Mutating a minibinder against a tail terminator protein

The starting design was a 93-residue helical minibinder, set against the loops and neighbouring strands of a tail terminator protein. Every structure and binding effect described here was computed, and none was measured.

Target sequence: MRLDDPQATTALRQLLLKLVEGIPISTQLPREVTVPRIRIERVGGKDENRVTASPRFAIQIYAADGPAAERITGQLALALLEGEWPGTRTAAGHRLRGWEEESVMSFPDPDRTDLARWQILGRLRISKLRPA

Starting design: MSSDKWKSDEELFAEIEKYLEKGLTVKLKDKDGKEKEVSAKELKVLAEIVQMVGDPDNGPITDDDIVQAVEDLEDMGEPPEEYLKKLRKLRRQ

Structure prediction before any mutation:
């Protein structure tokens, strides 16, 4: 038996909802995009070791203009890096271990040229163990 | 014990049995270089937990795996032997 699915996309969404108030967070964009909005996408990643998963995510921040997108992105990147959330557990009981930032950059969406987009790329370190 | 000595779970458990026969403790070193000492008996239980929860395709069990499992179990307030019993019960379902 393997307990190796910590539901990391759900875990990241719930974490981001705690870190950023009042901004919708989803895995898919609605047909009509209101801003600001955050989209998360799992983009791979390997386990760190046998007991810690390390899935990679793209966190994409949409806003009406570049300065707004950059400001929200910077606030979120700082909260991920310096927040007191490591050691807390997801709703499924998995311990969050940390966030490893890989890049933060302006990342325009070619399909939505009227909006600004920034991207945080990184890995969510999350334990595979949970209360049994 | 060093993670670069074990190429398989079988090699790890064979080494643990040698330590059990001699009544030895084992020093484990996490990825930050900090040491944690466990009895060979406790190490066997922890290694079984890691084997059950981890994907063998991620490579052999390491000292860091064991130390992280200890820390998680301590945070949960779960003795390793009791946690292993619960895992075995879940596996039978």
């Amino acid at each position: 038996m393997r307990l190796d699915d910590p539901q990391a996309t759900t875990a990241l969404r719930q974490l981001l909802l705690k870190l950023v108030e009042g901004i919708p967070i989803s895995t898919q964009l609605p047909r009509e995009v209101t801003v600001p909005r955050i989209r998360i996408e799992r983009v791979g990643g390997k386990d760190e070791n046998r007991v810690t998963a390390s899935p990679r995510f793209a966190i994409q921040i949409y806003a009406a203009d570049g300065p707004a997108a950059e400001r929200i992105t910077g606030q979120l990147a700082l909260a991920l890096l310096e927040g007191e959330w490591p050691g807390t557990r997801t709703a499924a009981g998995h311990r969050l271990r940390g966030w490893e930032e890989e890049s933060v950059m302006s990342f325009p969406d070619p399909d939505r040229t009227d909006l600004a987009r920034w991207q945080i790329l990184g890995r969510l370190r999350i334990s595979k163990l949970r209360p049994a | 014990m060093s993670s670069d000595k074990w190429k398989s779970d079988e090699e790890l458990f064979a080494e643990i049995e040698k330590y059990l026969e001699k009544g030895l403790t084992v020093k484990l070193k996490d990825k930050d270089g900090k040491e944690k000492e466990v009895s060979a008996k406790e190490l066997k239980v922890l290694a079984e937990i890691v084997q059950m929860v981890g994907d063998p395709d991620n490579g052999p069990i390491t000292d860091d795996d064991i130390v992280q499992a200890v820390e998680d179990l301590e945070d949960m307030g779960e003795p390793p032997e009791e946690y292993l019993k619960k895992l075995r019960k879940l596996r039978r379902q």

The binder's third helix ran along an arginine-rich surface. Its D72 formed salt bridges with target R95 and R97, D75 paired with target R89, and Q68 hydrogen-bonded to target N49 and T52. Binder D9, V50, N58, G59, I61 and D65 gathered around the target loop running from D47 to T52, most of them touching its R50. From the fourth helix, Y83 lay against target L129 and A132, near the end of that chain.

Round 1. N58I, in the binder loop before helix 3, was predicted to bind better. Asparagine had touched and hydrogen-bonded to target D47. Isoleucine gave up that bond but rested against target D47, N49 and R50, while binder D65 lost its packing with N49. Polar side chains have carbon atoms that a hydrophobic neighbour can cover, and this wider contact probably outweighed one hydrogen bond. The mutation was kept.

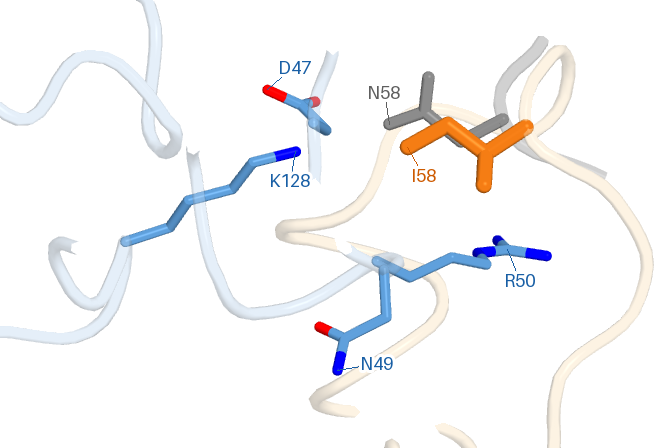
N58I beside target D47, N49, R50 and K128, with the old side chain in gray, the new one in orange and target residues in blue. The close-ups each come from a single predicted structure, whose polar contacts are dashed; the text follows the consensus of the predictions, so the two can differ.

Round 2. D55L and P60K went into the same loop, and the pair was predicted to bind much worse. Both original residues had only grazed target R50, with D55 also near target K128. The variant could not be placed reliably on the target, so contacts offer no explanation. Removing an acid and adding a base near positive residues may have hurt, as may freeing a loop that proline had stiffened. Both were dropped.

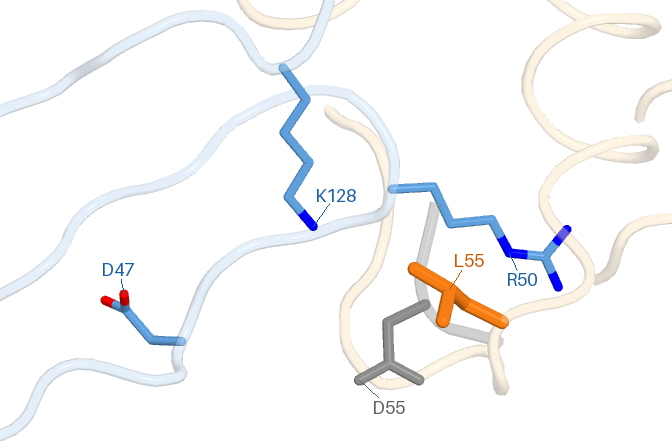
D55L with target D47, R50 and K128.

Round 3. With I61W and D72S, predicted binding was far worse, and neither was retained. I61 had leaned on target R50. D72 had bridged to target R95 and R97, hydrogen-bonded to S127 and touched L129. No trustworthy complex emerged. Serine cannot replace those charge pairs, and tryptophan may have crowded the loop, but either could have caused the decline.

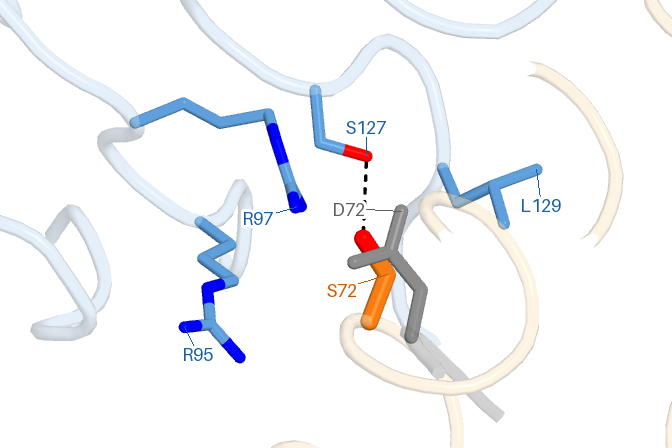
D72S with target R95, R97, S127 and L129.

Round 4. Y83K, in helix 4, was predicted to bind worse than the best design so far. Tyrosine had covered target L129 and A132 and hydrogen-bonded to the backbone of R130. Lysine touched target M1 instead, and the binder shifted. Its I49 reached target M1 and L3, but V50 lost target V51, V53 lost target L129, and G59 lost its backbone bond to target R50. The ring and its hydroxyl seem to have helped hold the whole binder in register, and tyrosine stayed.

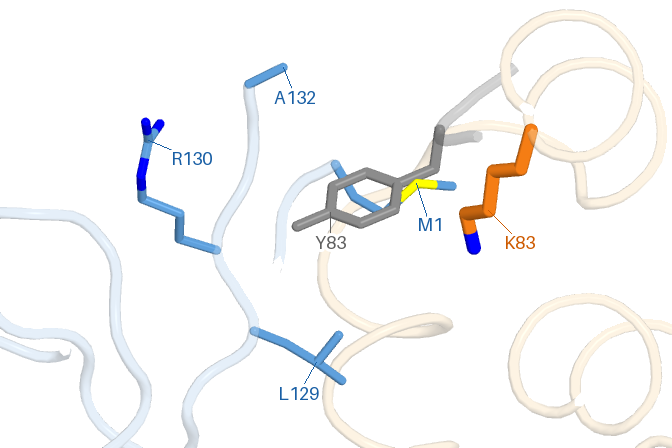
Y83K with target M1, L129, R130 and A132.

Round 5. The variant carrying D75Y, in helix 3, was expected to bind worse. Aspartate had formed a salt bridge with target R89. Tyrosine spread over target G87, T88 and R89 and hydrogen-bonded to the G87 backbone, while binder M76 gained contact with target L129. The added surface apparently did not make up for the missing charge beside an arginine, and the mutation was set aside.

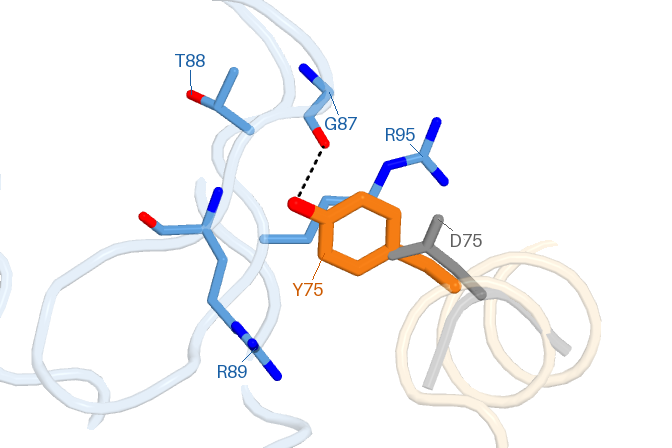
D75Y with target G87, T88, R89 and R95.

Round 6. K31Q, V50S and Q51E together were predicted to bind much worse. Binder K31 had sat close to the like-charged target R125. In helix 2, V50 had nestled against target R50 and V51, and Q51 had only brushed R50. The variant's placement was too uncertain to read. Making the hydrophobic V50 polar is one plausible cause, though it was not tested alone. All three were discarded.

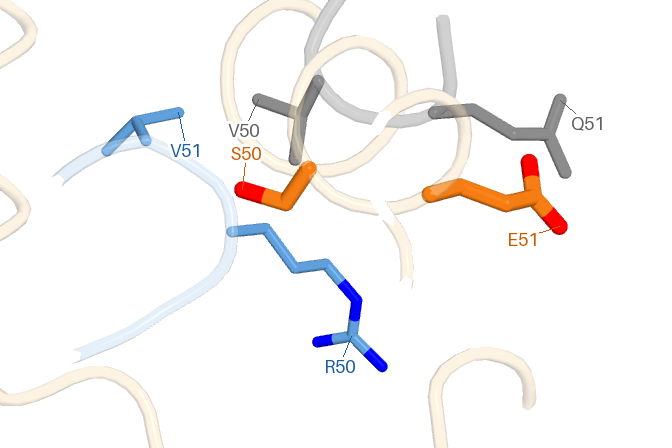
V50S and Q51E with target R50 and V51.

Round 7. Combining T62S and D65E gave a design predicted to bind better. Binder position 62 had no lasting hold on the target with either residue. D65, in helix 3, had touched target R50 and hydrogen-bonded to its backbone. Glutamate, one methylene longer, kept both interactions and also reached target N49 and V51. Elsewhere, binder M76 picked up target L129 and I58 let go of target R50. The extra reach was a likely source of the gain, although this round could not separate the mutations. Both were carried forward.

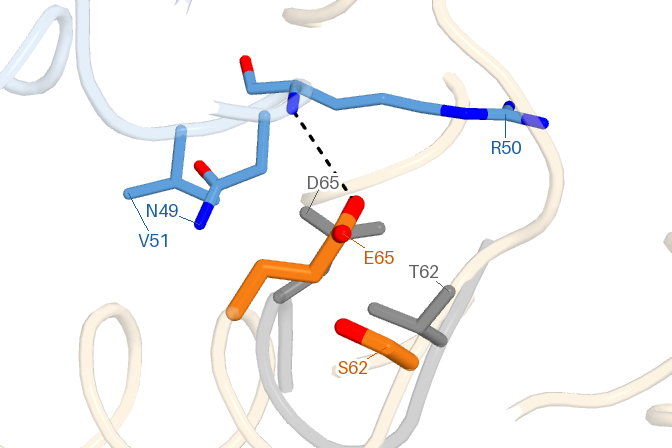
D65E and T62S with target N49, R50 and V51.

Round 8. L24A, D32E and V70I came next, and the result was predicted to bind better. None of these positions, two in loops and one in helix 3, touched the target consistently before or after. Binder D55 gained packing and a salt bridge with target R2, while D64 lost a hydrogen bond to target N49 and E65 lost its packing with target R50. A small adjustment of the fold may have been responsible, but the contacts credit no single mutation. This became the best design so far.

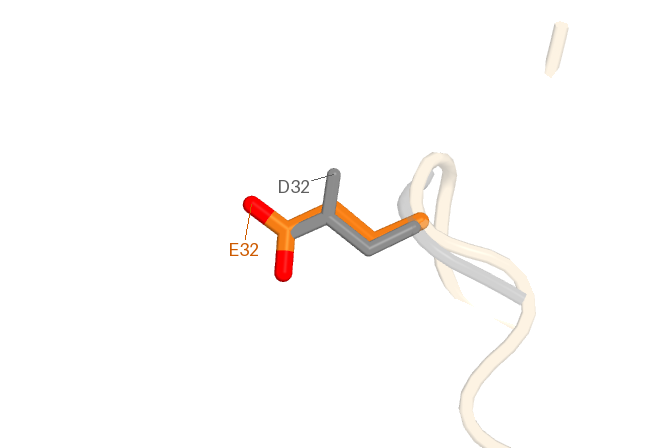
D32E, with no target residue close enough to be drawn.

Round 9. Binding was predicted to be worse with V50A, I58E and D75E. The smaller alanine kept target R50 but lost target V51. Glutamate at 58 moved from target D47 toward R50, as an acid leaving a like charge might. Glutamate at 75 paired with target R95 in place of R89. Binder A69 and E71 gained contacts with target V51 and R95 respectively, while V53 lost target L3. The cost could not be assigned among the three, and none was kept.

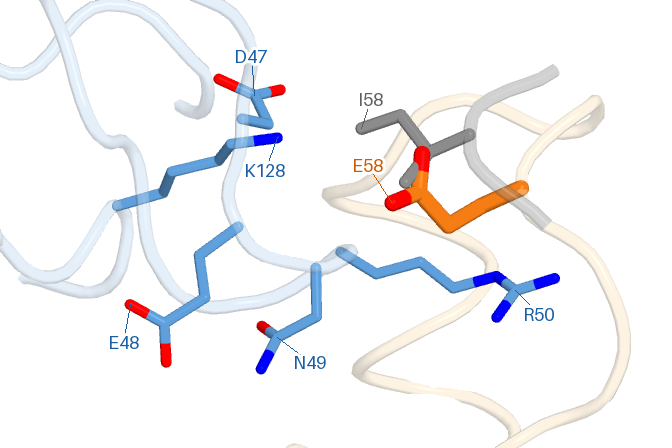
I58E with target D47, E48, N49, R50 and K128.

Round 10. E65D restored the starting residue and was predicted to bind far worse. Aspartate still bonded to the backbone of target R50 and touched that residue, but no longer reached target N49 or V51. Binder V53, D55 and Q68 also lost contacts with target L3, R2 and R97 respectively. Since the charge was unchanged, side-chain length appears to have mattered, which supports D65E as the useful mutation in round 7. Glutamate remained.

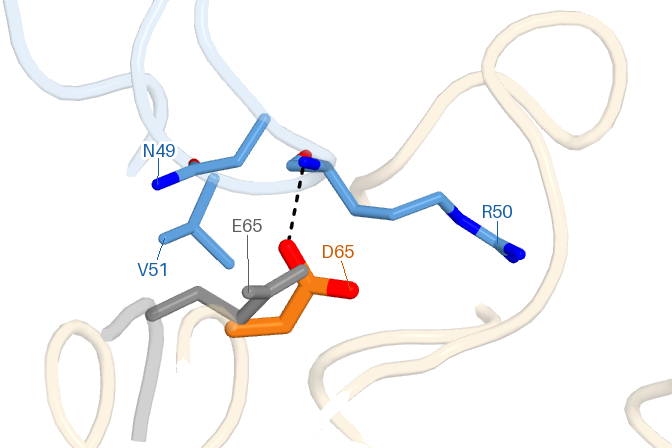
E65D with target N49, R50 and V51.

Round 11. For V50I with Y83L, the prediction was much worse binding. Isoleucine touched target R50 and V51 just as valine had. Leucine held neither of tyrosine's partners, target A132 and the R130 backbone, and binder L87 came away from target L3. Alongside round 4, this casts suspicion on losing the tyrosine, though V50I may have contributed. Neither went forward.

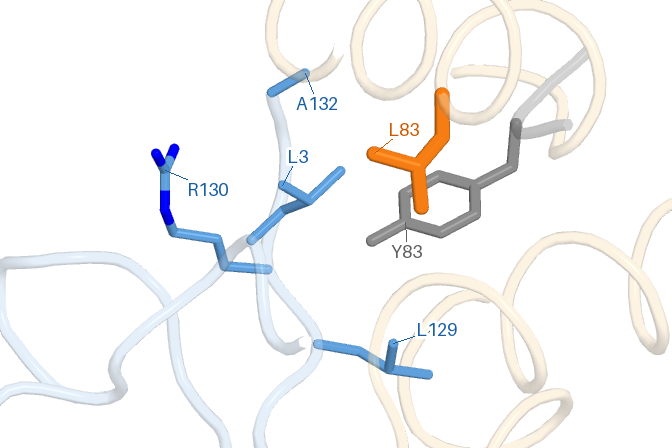
Y83L with target L3, L129, R130 and A132.

Round 12. G59A and E65W yielded a variant expected to bind far worse. Glycine's backbone bond to target R50 disappeared. Tryptophan lay against target N49 and R50, but lacked glutamate's contact with V51 and its bond to the R50 backbone. Binder D55 also parted from target R2. The loop may need glycine's flexibility, and a bulky ring is a poor substitute for a hydrogen-bond acceptor. Both were rejected, with their separate effects unresolved.

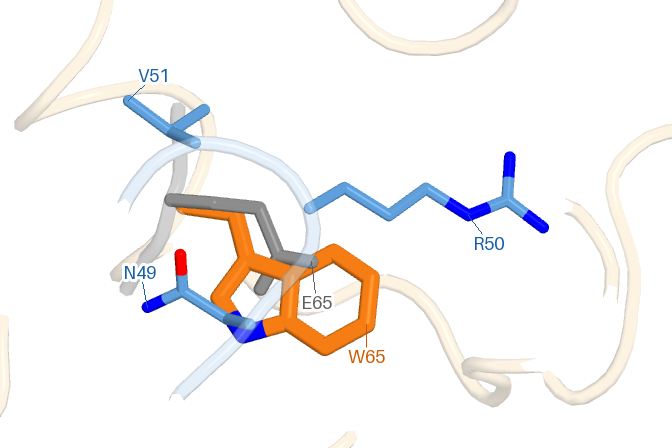
E65W with target N49, R50 and V51.

Round 13. G54D, A69I and Y83L were jointly predicted to bind much worse. G54 had been at the fringe of target R2, R50 and K128, and A69 at the fringe of target V51 and L129. No dependable binding arrangement was found. Enlarging two small residues may have crowded the interface, on top of removing tyrosine's bond to target R130. The best design so far stood.

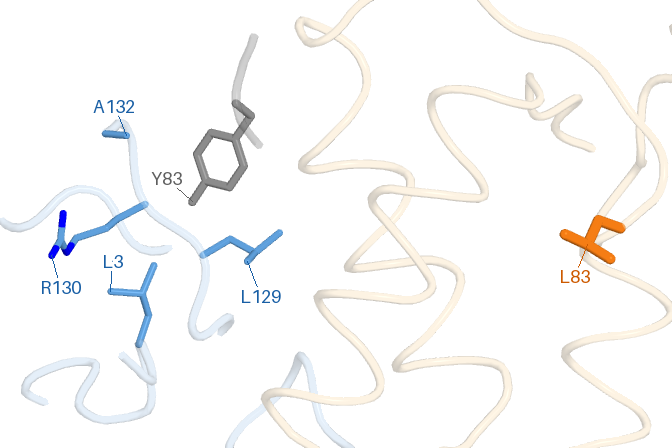
Y83L, laid onto the earlier design's pose, with target L3, L129, R130 and A132.

Round 14. The pairing of D9K and V50L was predicted to bind worse. D9, in helix 1, had formed a salt bridge with target R50, whereas lysine, sharing arginine's charge, made no stable contact. Leucine kept target R50 but lost V51. Binder I58, P60 and E65 gained contacts with R50, yet E65 also lost V51 and D55 lost target R2. Either the charge reversal or the altered hydrophobic shape could explain the result, and both were dropped.

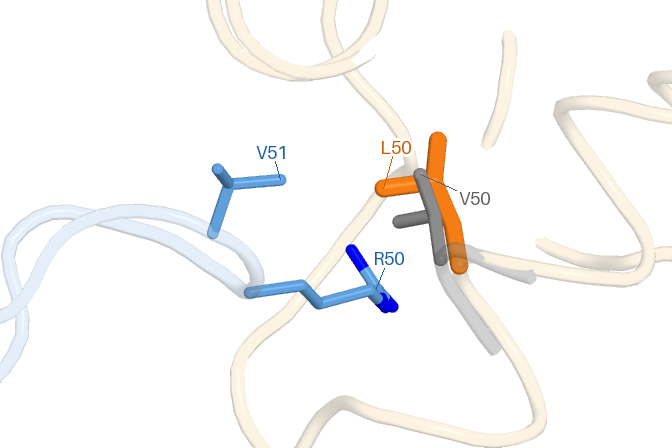
V50L with target R50 and V51.

Round 15. Q68F, in helix 3, was predicted to bind better. Glutamine had hydrogen-bonded to target E48, N49, T52 and R97. Phenylalanine gave up those bonds and settled against target V51, R95, R97 and S127. Binder E71 and D72 lost their salt bridges to target R97, but D72 gained one with R89, and E78 bonded to the backbone of target A132. An aromatic face suits valine and the flat ends of arginines, which probably explains the favourable trade. The mutation was adopted.

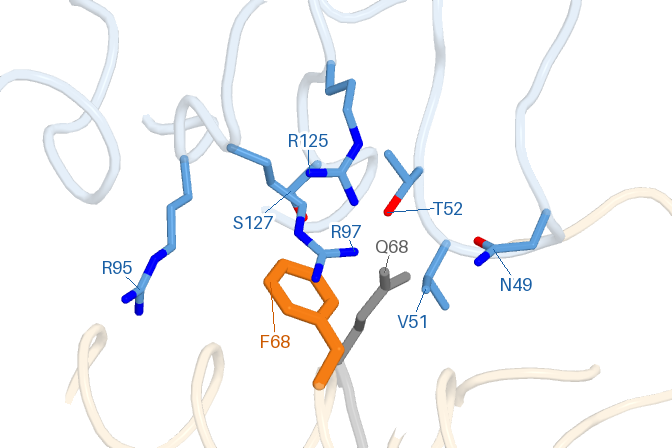
Q68F with target N49, V51, T52, R95, R97, R125 and S127.

Round 16. M52D, in helix 2, left predicted binding essentially unchanged. Methionine had only skimmed target M1 and R2, and aspartate formed no persistent contact. The position seems too peripheral for a new acid to exploit the nearby arginine, so methionine was retained.

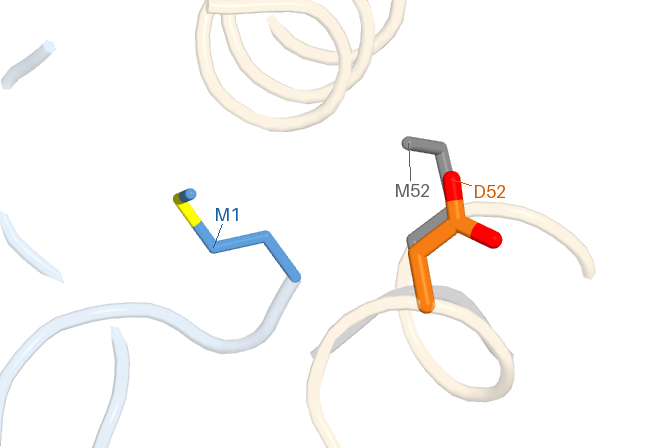
M52D with target M1.

The best design overall came from round 15 and carried L24A, D32E, N58I, T62S, D65E, Q68F and V70I. It had a confidently modelled interface and was predicted to bind far better than the start.

Final design: MSSDKWKSDEELFAEIEKYLEKGATVKLKDKEGKEKEVSAKELKVLAEIVQMVGDPDIGPISDDEIVFAIEDLEDMGEPPEEYLKKLRKLRRQ

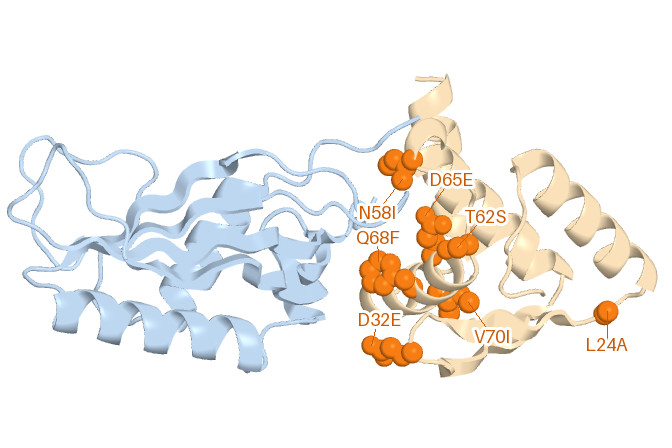
The final complex, with the target in pale blue, the binder in pale orange and side chains that differ from the start as orange spheres.

For this target, the predictions favor a close fit around its D47–T52 loop, with hydrophobic isoleucine at binder position 58 and glutamate, rather than the shorter aspartate, at 65. They favor phenylalanine at 68, against target V51, R95 and R97, followed by acids at 72 and 75 facing target R89 and R95. Tyrosine at 83 appears to anchor the other end, against target L129, A132 and the R130 backbone. Binder D9, V50, G59 and I61 also look worth preserving around target R50, although the evidence for them, as for D72, came only from combined mutations.

The predictions argue against trading the acid at 75 for bulk or replacing the tyrosine at 83 and, less certainly, against adding positive charge near the target's arginines or enlarging the small residues at 54, 59 and 69. Hydrophobic side chains were favored where they replaced neutral amides at 58 and 68, while the acids facing this arginine-rich surface were generally best kept.